An antibody approaching this site on a DUF4180 domain-containing protein from Phenylobacterium faces mixed chemistry. Acidic and basic side chains sit among small hydrophobic patches, across helices and glycine-containing loops. A binder has to cover the greasy parts while giving the charges and exposed backbone acceptable partners.

The target: MSRRPTILSGVPVLVLADLPGRGDATDIVGAALEVGARWIALGADRLPGGFLDLSTGVAGEIAQKCVNYGVGLAVLGDLSAAAERLAPLRDWMRESNRGRHVWFLADEAELAVQLASKAEG

The starting antibody Fv: VH: EVQLVESGGGLVKPGGSLRLSCAASGFTIRQKIMSWVRQTPEKRLEWVATITPKLGLTYFPDSVQGRFTISRDNAKNSLYLQMNSLRAEDTAVYYCARHDYFRGSIPIDSWGQGTTVTVSS VL: DIVMTQTPLSLSVTPGQPASISCKSSQSVLEFSGYNELNWYLQKPGQSPQLLIYLASKRASGVPDRFSGSGSGTDFTLKISRVEAEDVGVYYCLQNKNPRLTFGGGTKVEIK

A model of the two together, with the target as the first chain:
Amino acid sequence: MSRRPTILSGVPVLVLADLPGRGDATDIVGAALEVGARWIALGADRLPGGFLDLSTGVAGEIAQKCVNYGVGLAVLGDLSAAAERLAPLRDWMRESNRGRHVWFLADEAELAVQLASKAEG
Amino acid sequence: EVQLVESGGGLVKPGGSLRLSCAASGFTIRQKIMSWVRQTPEKRLEWVATITPKLGLTYFPDSVQGRFTISRDNAKNSLYLQMNSLRAEDTAVYYCARHDYFRGSIPIDSWGQGTTVTVSS
Amino acid sequence: DIVMTQTPLSLSVTPGQPASISCKSSQSVLEFSGYNELNWYLQKPGQSPQLLIYLASKRASGVPDRFSGSGSGTDFTLKISRVEAEDVGVYYCLQNKNPRLTFGGGTKVEIK
């Protein structure tokens, strides 16, 4: 599938409507690297299976690969119900949002605002 | 046509410094993961440095951490390895290496011809 | 770091006979999708390494089908079904699960 990044606050972001390839960490990061994106945005409704259950290792593997290759990861959508049920996910979302590499945000507009304020380097 | 041409190798005494260069053609160096890999006289391959696309995060093994730095000059499309406090065990052929994404992997897909560094009294 | 142990150190093969090379990693290189971040390289005499196999089992462009890779997790094998003179050189496995790349120690393949 041919992909082009969306420019949000001057930052090239690959907004993924569907998971690339097999949907694993390498495919997700590779898609961003291929098109020169600095950030990947995944819809909360399109996450790989097992992502929200941190004990599966899926989320951790994806996030770590993104960080290792210099690509930011944004998960976009409403995860409040899952966060109330799953304390490890809630804690991870809170800690991640304080950083500069992995963000849990409502939508692209919120991502653009966050990029303008925090992605200075 | 992807080409990587290393230069700057030579004979240097222990404790000395040397700067290796790698001129890249056929692609934009800023957009790819770039590494230096060395081959010892015993024919073992050892990774020694990586720089990520765009943001330029850098990674090193413990054996060279604090002594080697990796950088690029995007205007010259060139990669550099600055080697300080050289030791006899740094004697090797040094390869410039490009990683690229294809078909679900980010392998080293291109190697230069190498430049020889000899650290000897 | 993920330690890669490659055996044998050298292999002398009669032309046309099969060859098999083992690579074992100290940690799994498997991604959650079931693919292994394990590559094989050949360095022919006087040349730089060249990619043969990626994702443990997929041949790189131009690599003859007599080369096959297999294995998963921590145990991997490269097989050459019928060794030819042009296959002489040193074979290396490489894990790229993370940016701290590690290579196997190499296997020298010669024709006898």

All structures and binding outcomes here were computed, and none was measured. Residues are numbered sequentially along each chain, not by an antibody scheme. Antibody residues are marked heavy-chain or light-chain, and the template is the best design so far.

## Design 1: Three loops

Heavy-chain P53A/S105T came with light-chain N98D. The proline had packed on target L33, the serine grazed target T26, and the asparagine brushed target N68 and Y69. Introducing these mutations lowered predicted binding. No reliable pose emerged, so the loss could not be traced to any one change.

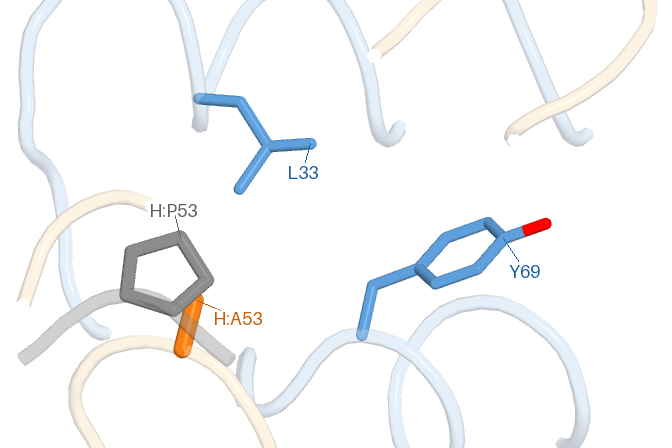
Heavy-chain P53A near target L33 and Y69, with the old side chain gray, the new one orange and target residues blue. The close-ups each come from a single predicted structure, whose polar contacts are dashed; a bond that most other predictions lack is treated as absent in the text.

## Design 2: Heavy-chain 33

Heavy-chain I33R replaced an isoleucine resting against target Y69. This variant's predicted affinity was far below the template's. Its placement was uncertain, but a long, charged side chain probably suited that aromatic contact less than a compact hydrophobic one.

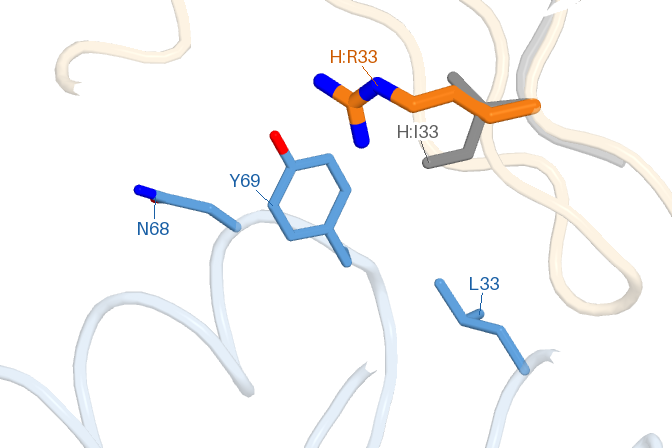
Heavy-chain I33R, laid onto the earlier design's pose, with target L33, N68 and Y69.

## Design 3: Two aromatics

Heavy-chain Y59N was paired with light-chain F32Y. The tyrosine had packed on target N68 and hydrogen-bonded to its backbone. The phenylalanine lay among target G23, D24, A25, P48, V58, E61 and I62.

The thing to know about this pair is that it strengthened the modelled interaction, becoming the template. Heavy-chain N59 made no steady contact, while light-chain Y32 kept the ring's packing and added hydrogen bonds to the backbone of target G23 and A25. A hydroxyl plausibly suits a hydrophobic pocket edged with backbone, though neither mutation was tested alone.

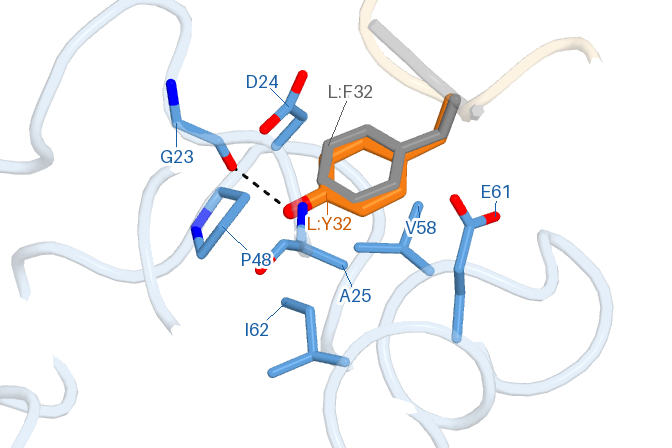
Light-chain F32Y among target G23, D24, A25, P48, V58, E61 and I62.

## Design 4: Heavy-chain 104

Heavy-chain G104Y put a ring on a glycine whose backbone hydrogen-bonded to target D27. According to the structural model, binding decreased sharply, and no pose was trustworthy. The loop may need glycine's small size or unusual backbone freedom to approach the target.

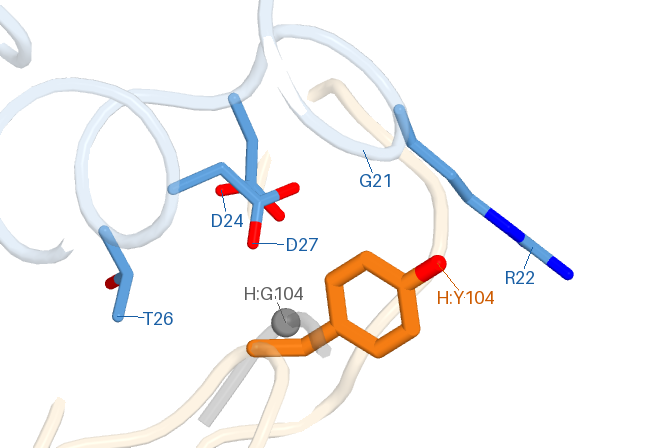
Heavy-chain G104Y near target G21, R22, D24, T26 and D27.

## Design 5: A ring and two charges

Heavy-chain P53W/G104R joined light-chain Y35E. The proline had contacted target L33, the glycine target D27, and the tyrosine target R22 and D24. This combination was predicted to bind far more loosely and had no dependable pose. Losing the glycine again may have contributed, but any of the three could have been responsible.

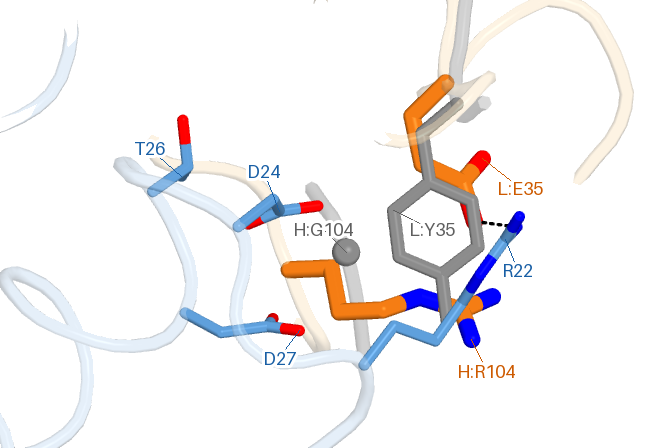
Heavy-chain G104R and light-chain Y35E with target R22, D24, T26 and D27.

## Design 6: Light-chain 32 and 37

Light-chain Y32I/E37D changed the pocket tyrosine and shortened a glutamate that hydrogen-bonded to target T26. In a word, the prediction was worse. The model could not place the antibody with confidence. Isoleucine lacks both ring and hydroxyl, and aspartate has less reach, so either change might have cost contacts.

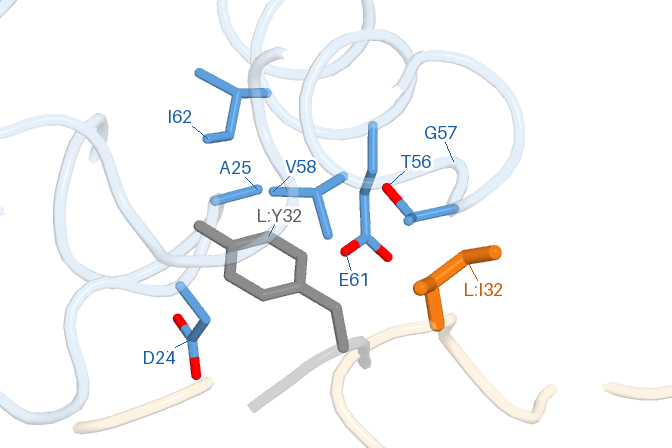
Light-chain Y32I with target D24, A25, T56, G57, V58, E61 and I62.

## Design 7: Light-chain 32 and 35

Light-chain Y32V/Y35M replaced the tyrosine in the pocket and the one against target R22 and D24. Introducing the pair reduced computed binding, again without a clear pose. Hydrophobic character alone was apparently insufficient at one or both positions.

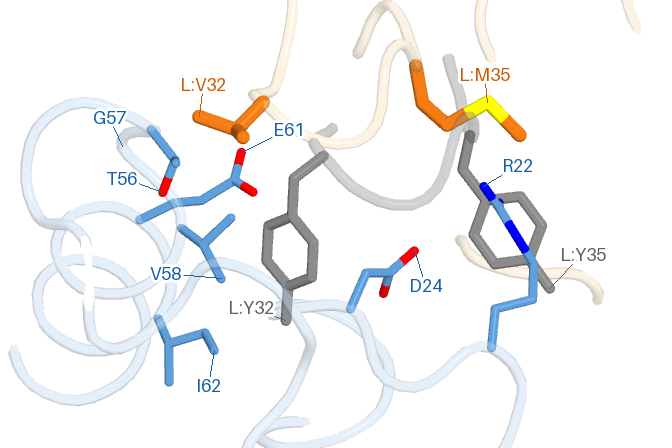
Light-chain Y32V/Y35M with target R22, D24, T56, G57, V58, E61 and I62.

## Design 8: Heavy-chain 54

Heavy-chain K54N shortened a lysine that packed on target V35 and G36. Predicted affinity was higher, and this variant became the template. The asparagine packed on target R38, perhaps a more comfortable neighbor for a neutral amide than for another positive charge. Across the interface, light-chain Y35 gained packing and a hydrogen bond with target D27, so the benefit may not have been purely local.

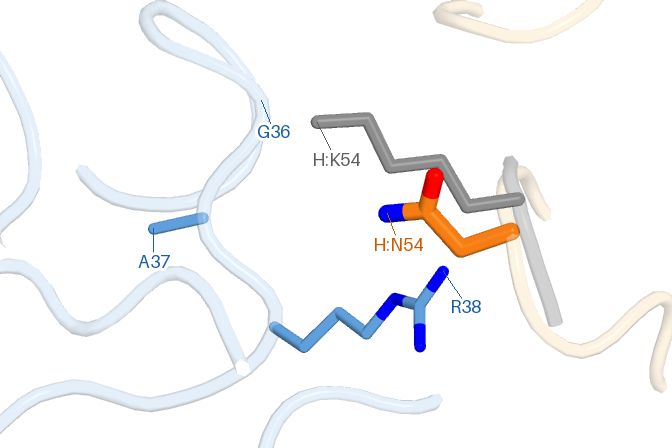
Heavy-chain K54N beside target G36, A37 and R38, with the old binder laid onto the new pose.

## Design 9: Asparagine at light-chain 35

Light-chain Y35N replaced a ring that packed on target R22, D24 and D27 and hydrogen-bonded to D27 and the R22 backbone. The mutation weakened the predicted interaction. Asparagine managed a hydrogen bond to target D24 but none of the packing, suggesting that the ring's broad surface mattered.

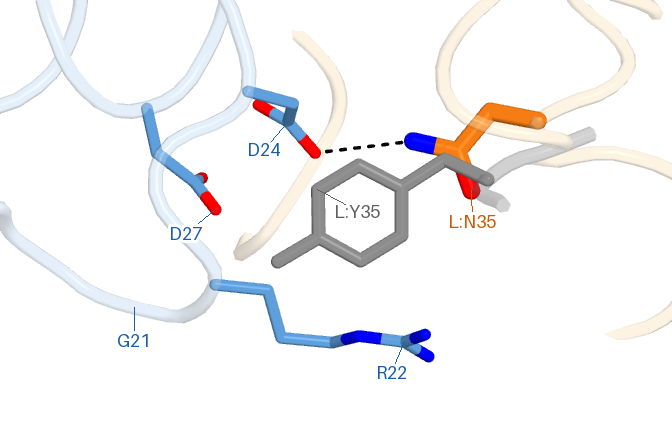
Light-chain Y35N with target G21, R22, D24 and D27.

## Design 10: Glutamine at light-chain 35

Light-chain Y35Q put a longer amide in place of the same tyrosine spanning target R22, D24 and D27. According to the model, binding fell steeply. Glutamine packed only on target R22. Extra length evidently could not replace the ring and hydroxyl, although the contacts did not clearly explain why it fared worse than asparagine.

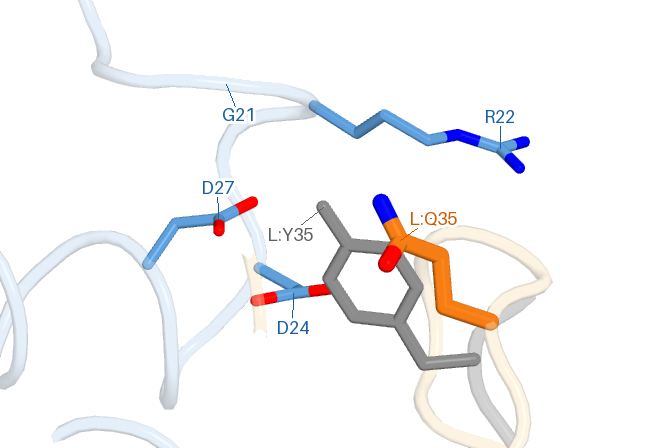
Light-chain Y35Q with target G21, R22, D24 and D27.

## Design 11: Both chains

Heavy-chain N59Y/H99Q came with light-chain K97Y. Neither heavy-chain residue had been in steady contact, while the lysine formed a salt bridge with target E61.

This design was predicted to bind more tightly and became the template. The restored heavy-chain Y59 again packed on target N68 and hydrogen-bonded to its backbone. Heavy-chain Q99 made no steady contact, and light-chain Y97 used its own backbone to hydrogen-bond to target K65. The recovered N68 contact was a plausible contributor, but the mutations were not separated.

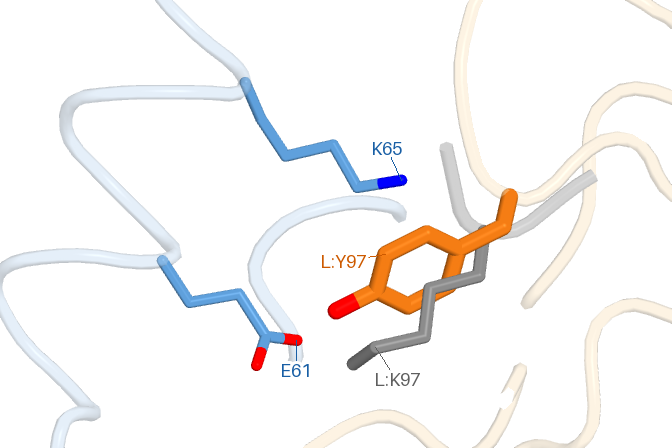
Light-chain K97Y with target E61 and K65.

## Design 12: Histidine, arginine and glutamate

Heavy-chain N54H/Y59R accompanied light-chain Y32E. The asparagine had contacted target R38 and the A37 backbone, heavy-chain Y59 lay on target N68, and light-chain Y32 filled the pocket. The computed verdict, in short, was far worse.

The histidine shifted to target G36, the arginine only skimmed target N68, and the glutamate kept contact only with target E61. An emptier pocket, with an acid beside target acids, was a likely cost, though all three changes could have contributed.

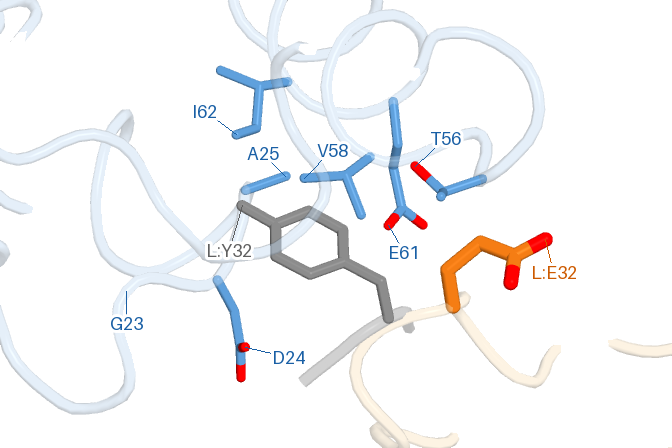
Light-chain Y32E with target G23, D24, A25, T56, V58, E61 and I62.

## Design 13: Light-chain 35 revisited

Light-chain Y35N was tried on the updated template, where the tyrosine covered target R22, D24 and D27 and hydrogen-bonded to D27. Introducing it greatly lowered predicted binding. Asparagine hydrogen-bonded to target R22 and D24, but the packing disappeared, and light-chain S33 lost contacts with those same residues. The ring may also have supported its own loop.

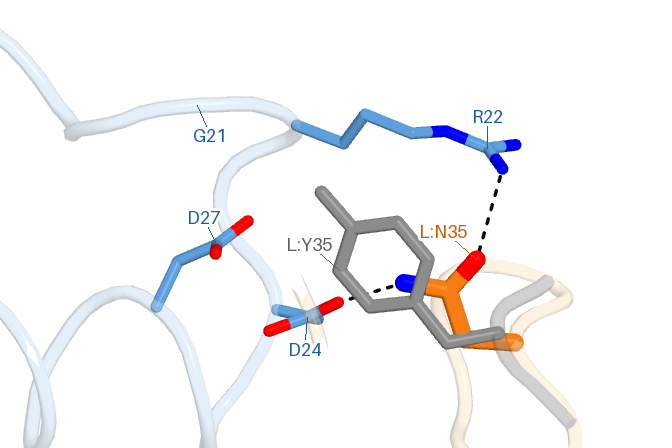
Light-chain Y35N near target G21, R22, D24 and D27.

## Design 14: Heavy-chain 55

Heavy-chain L55Y enlarged a leucine that packed on target G70. The variant's predicted affinity was similar to that of the template, which was retained. Tyrosine packed on target R38 instead, apparently trading one contact for another of comparable value.

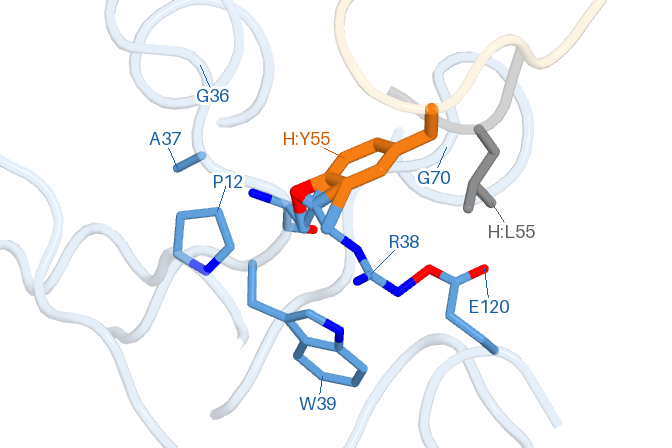
Heavy-chain L55Y with target P12, G36, A37, R38, W39, G70 and E120.

## Design 15: Light-chain 35 and 98

Light-chain Y35N/N98T changed the tyrosine over target R22, D24 and D27, and an asparagine brushing target N68 and Y69. The pair weakened the modelled interaction. Light-chain N35 hydrogen-bonded only to target D24, while T98 grazed target Y69. Given the earlier single mutations, losing the ring was the likelier cause.

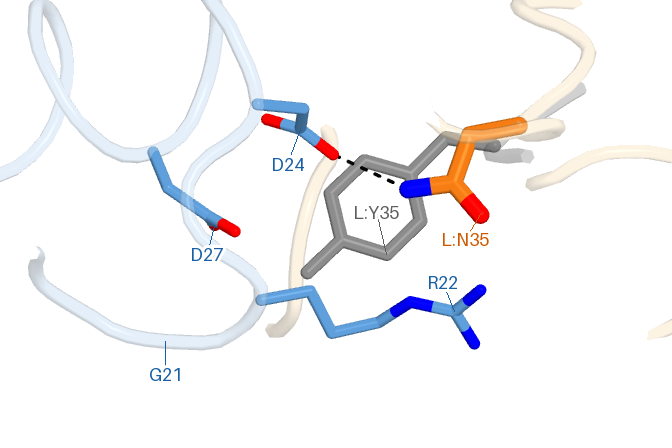
Light-chain Y35N beside target G21, R22, D24 and D27.

## What the predictions favor

Design 11 was the best overall, with a confidently modelled interface and far better predicted binding than the start. It carried heavy-chain K54N/H99Q and light-chain F32Y/K97Y.

Its sequence: VH: EVQLVESGGGLVKPGGSLRLSCAASGFTIRQKIMSWVRQTPEKRLEWVATITPNLGLTYFPDSVQGRFTISRDNAKNSLYLQMNSLRAEDTAVYYCARQDYFRGSIPIDSWGQGTTVTVSS VL: DIVMTQTPLSLSVTPGQPASISCKSSQSVLEYSGYNELNWYLQKPGQSPQLLIYLASKRASGVPDRFSGSGSGTDFTLKISRVEAEDVGVYYCLQNYNPRLTFGGGTKVEIK

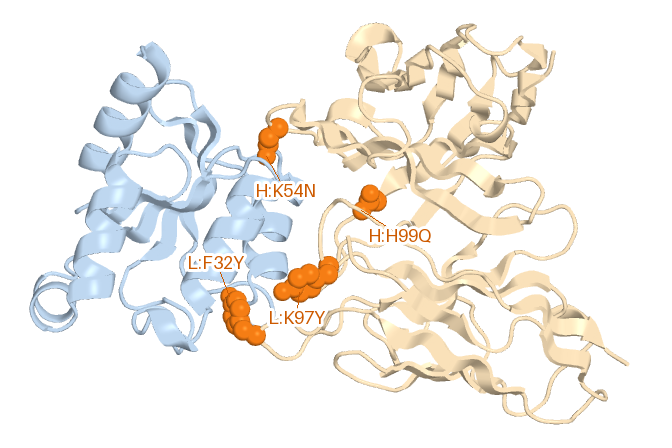
The final complex, with the target pale blue, the binder pale orange and side chains differing from the start as orange spheres.

The predictions favored tyrosines that both packed and hydrogen-bonded: light-chain Y32 in the pocket by target A25, V58 and I62, and light-chain Y35 across target R22, D24 and D27. Heavy-chain Y59 did likewise at target N68, though its effect was never isolated, as did the unmutated heavy-chain Y101 at target D27. Elsewhere, they favored hydrophobic heavy-chain I33 against target Y69, glycine at heavy-chain 104, and a small neutral amide at heavy-chain 54 near target R38. Heavy-chain 55 accepted leucine or tyrosine.

The clearest changes to avoid were amides at light-chain 35, arginine at heavy-chain 33 and bulk at heavy-chain 104. Aliphatic or acidic residues at light-chain 32 also accompanied predicted losses, though always alongside other mutations.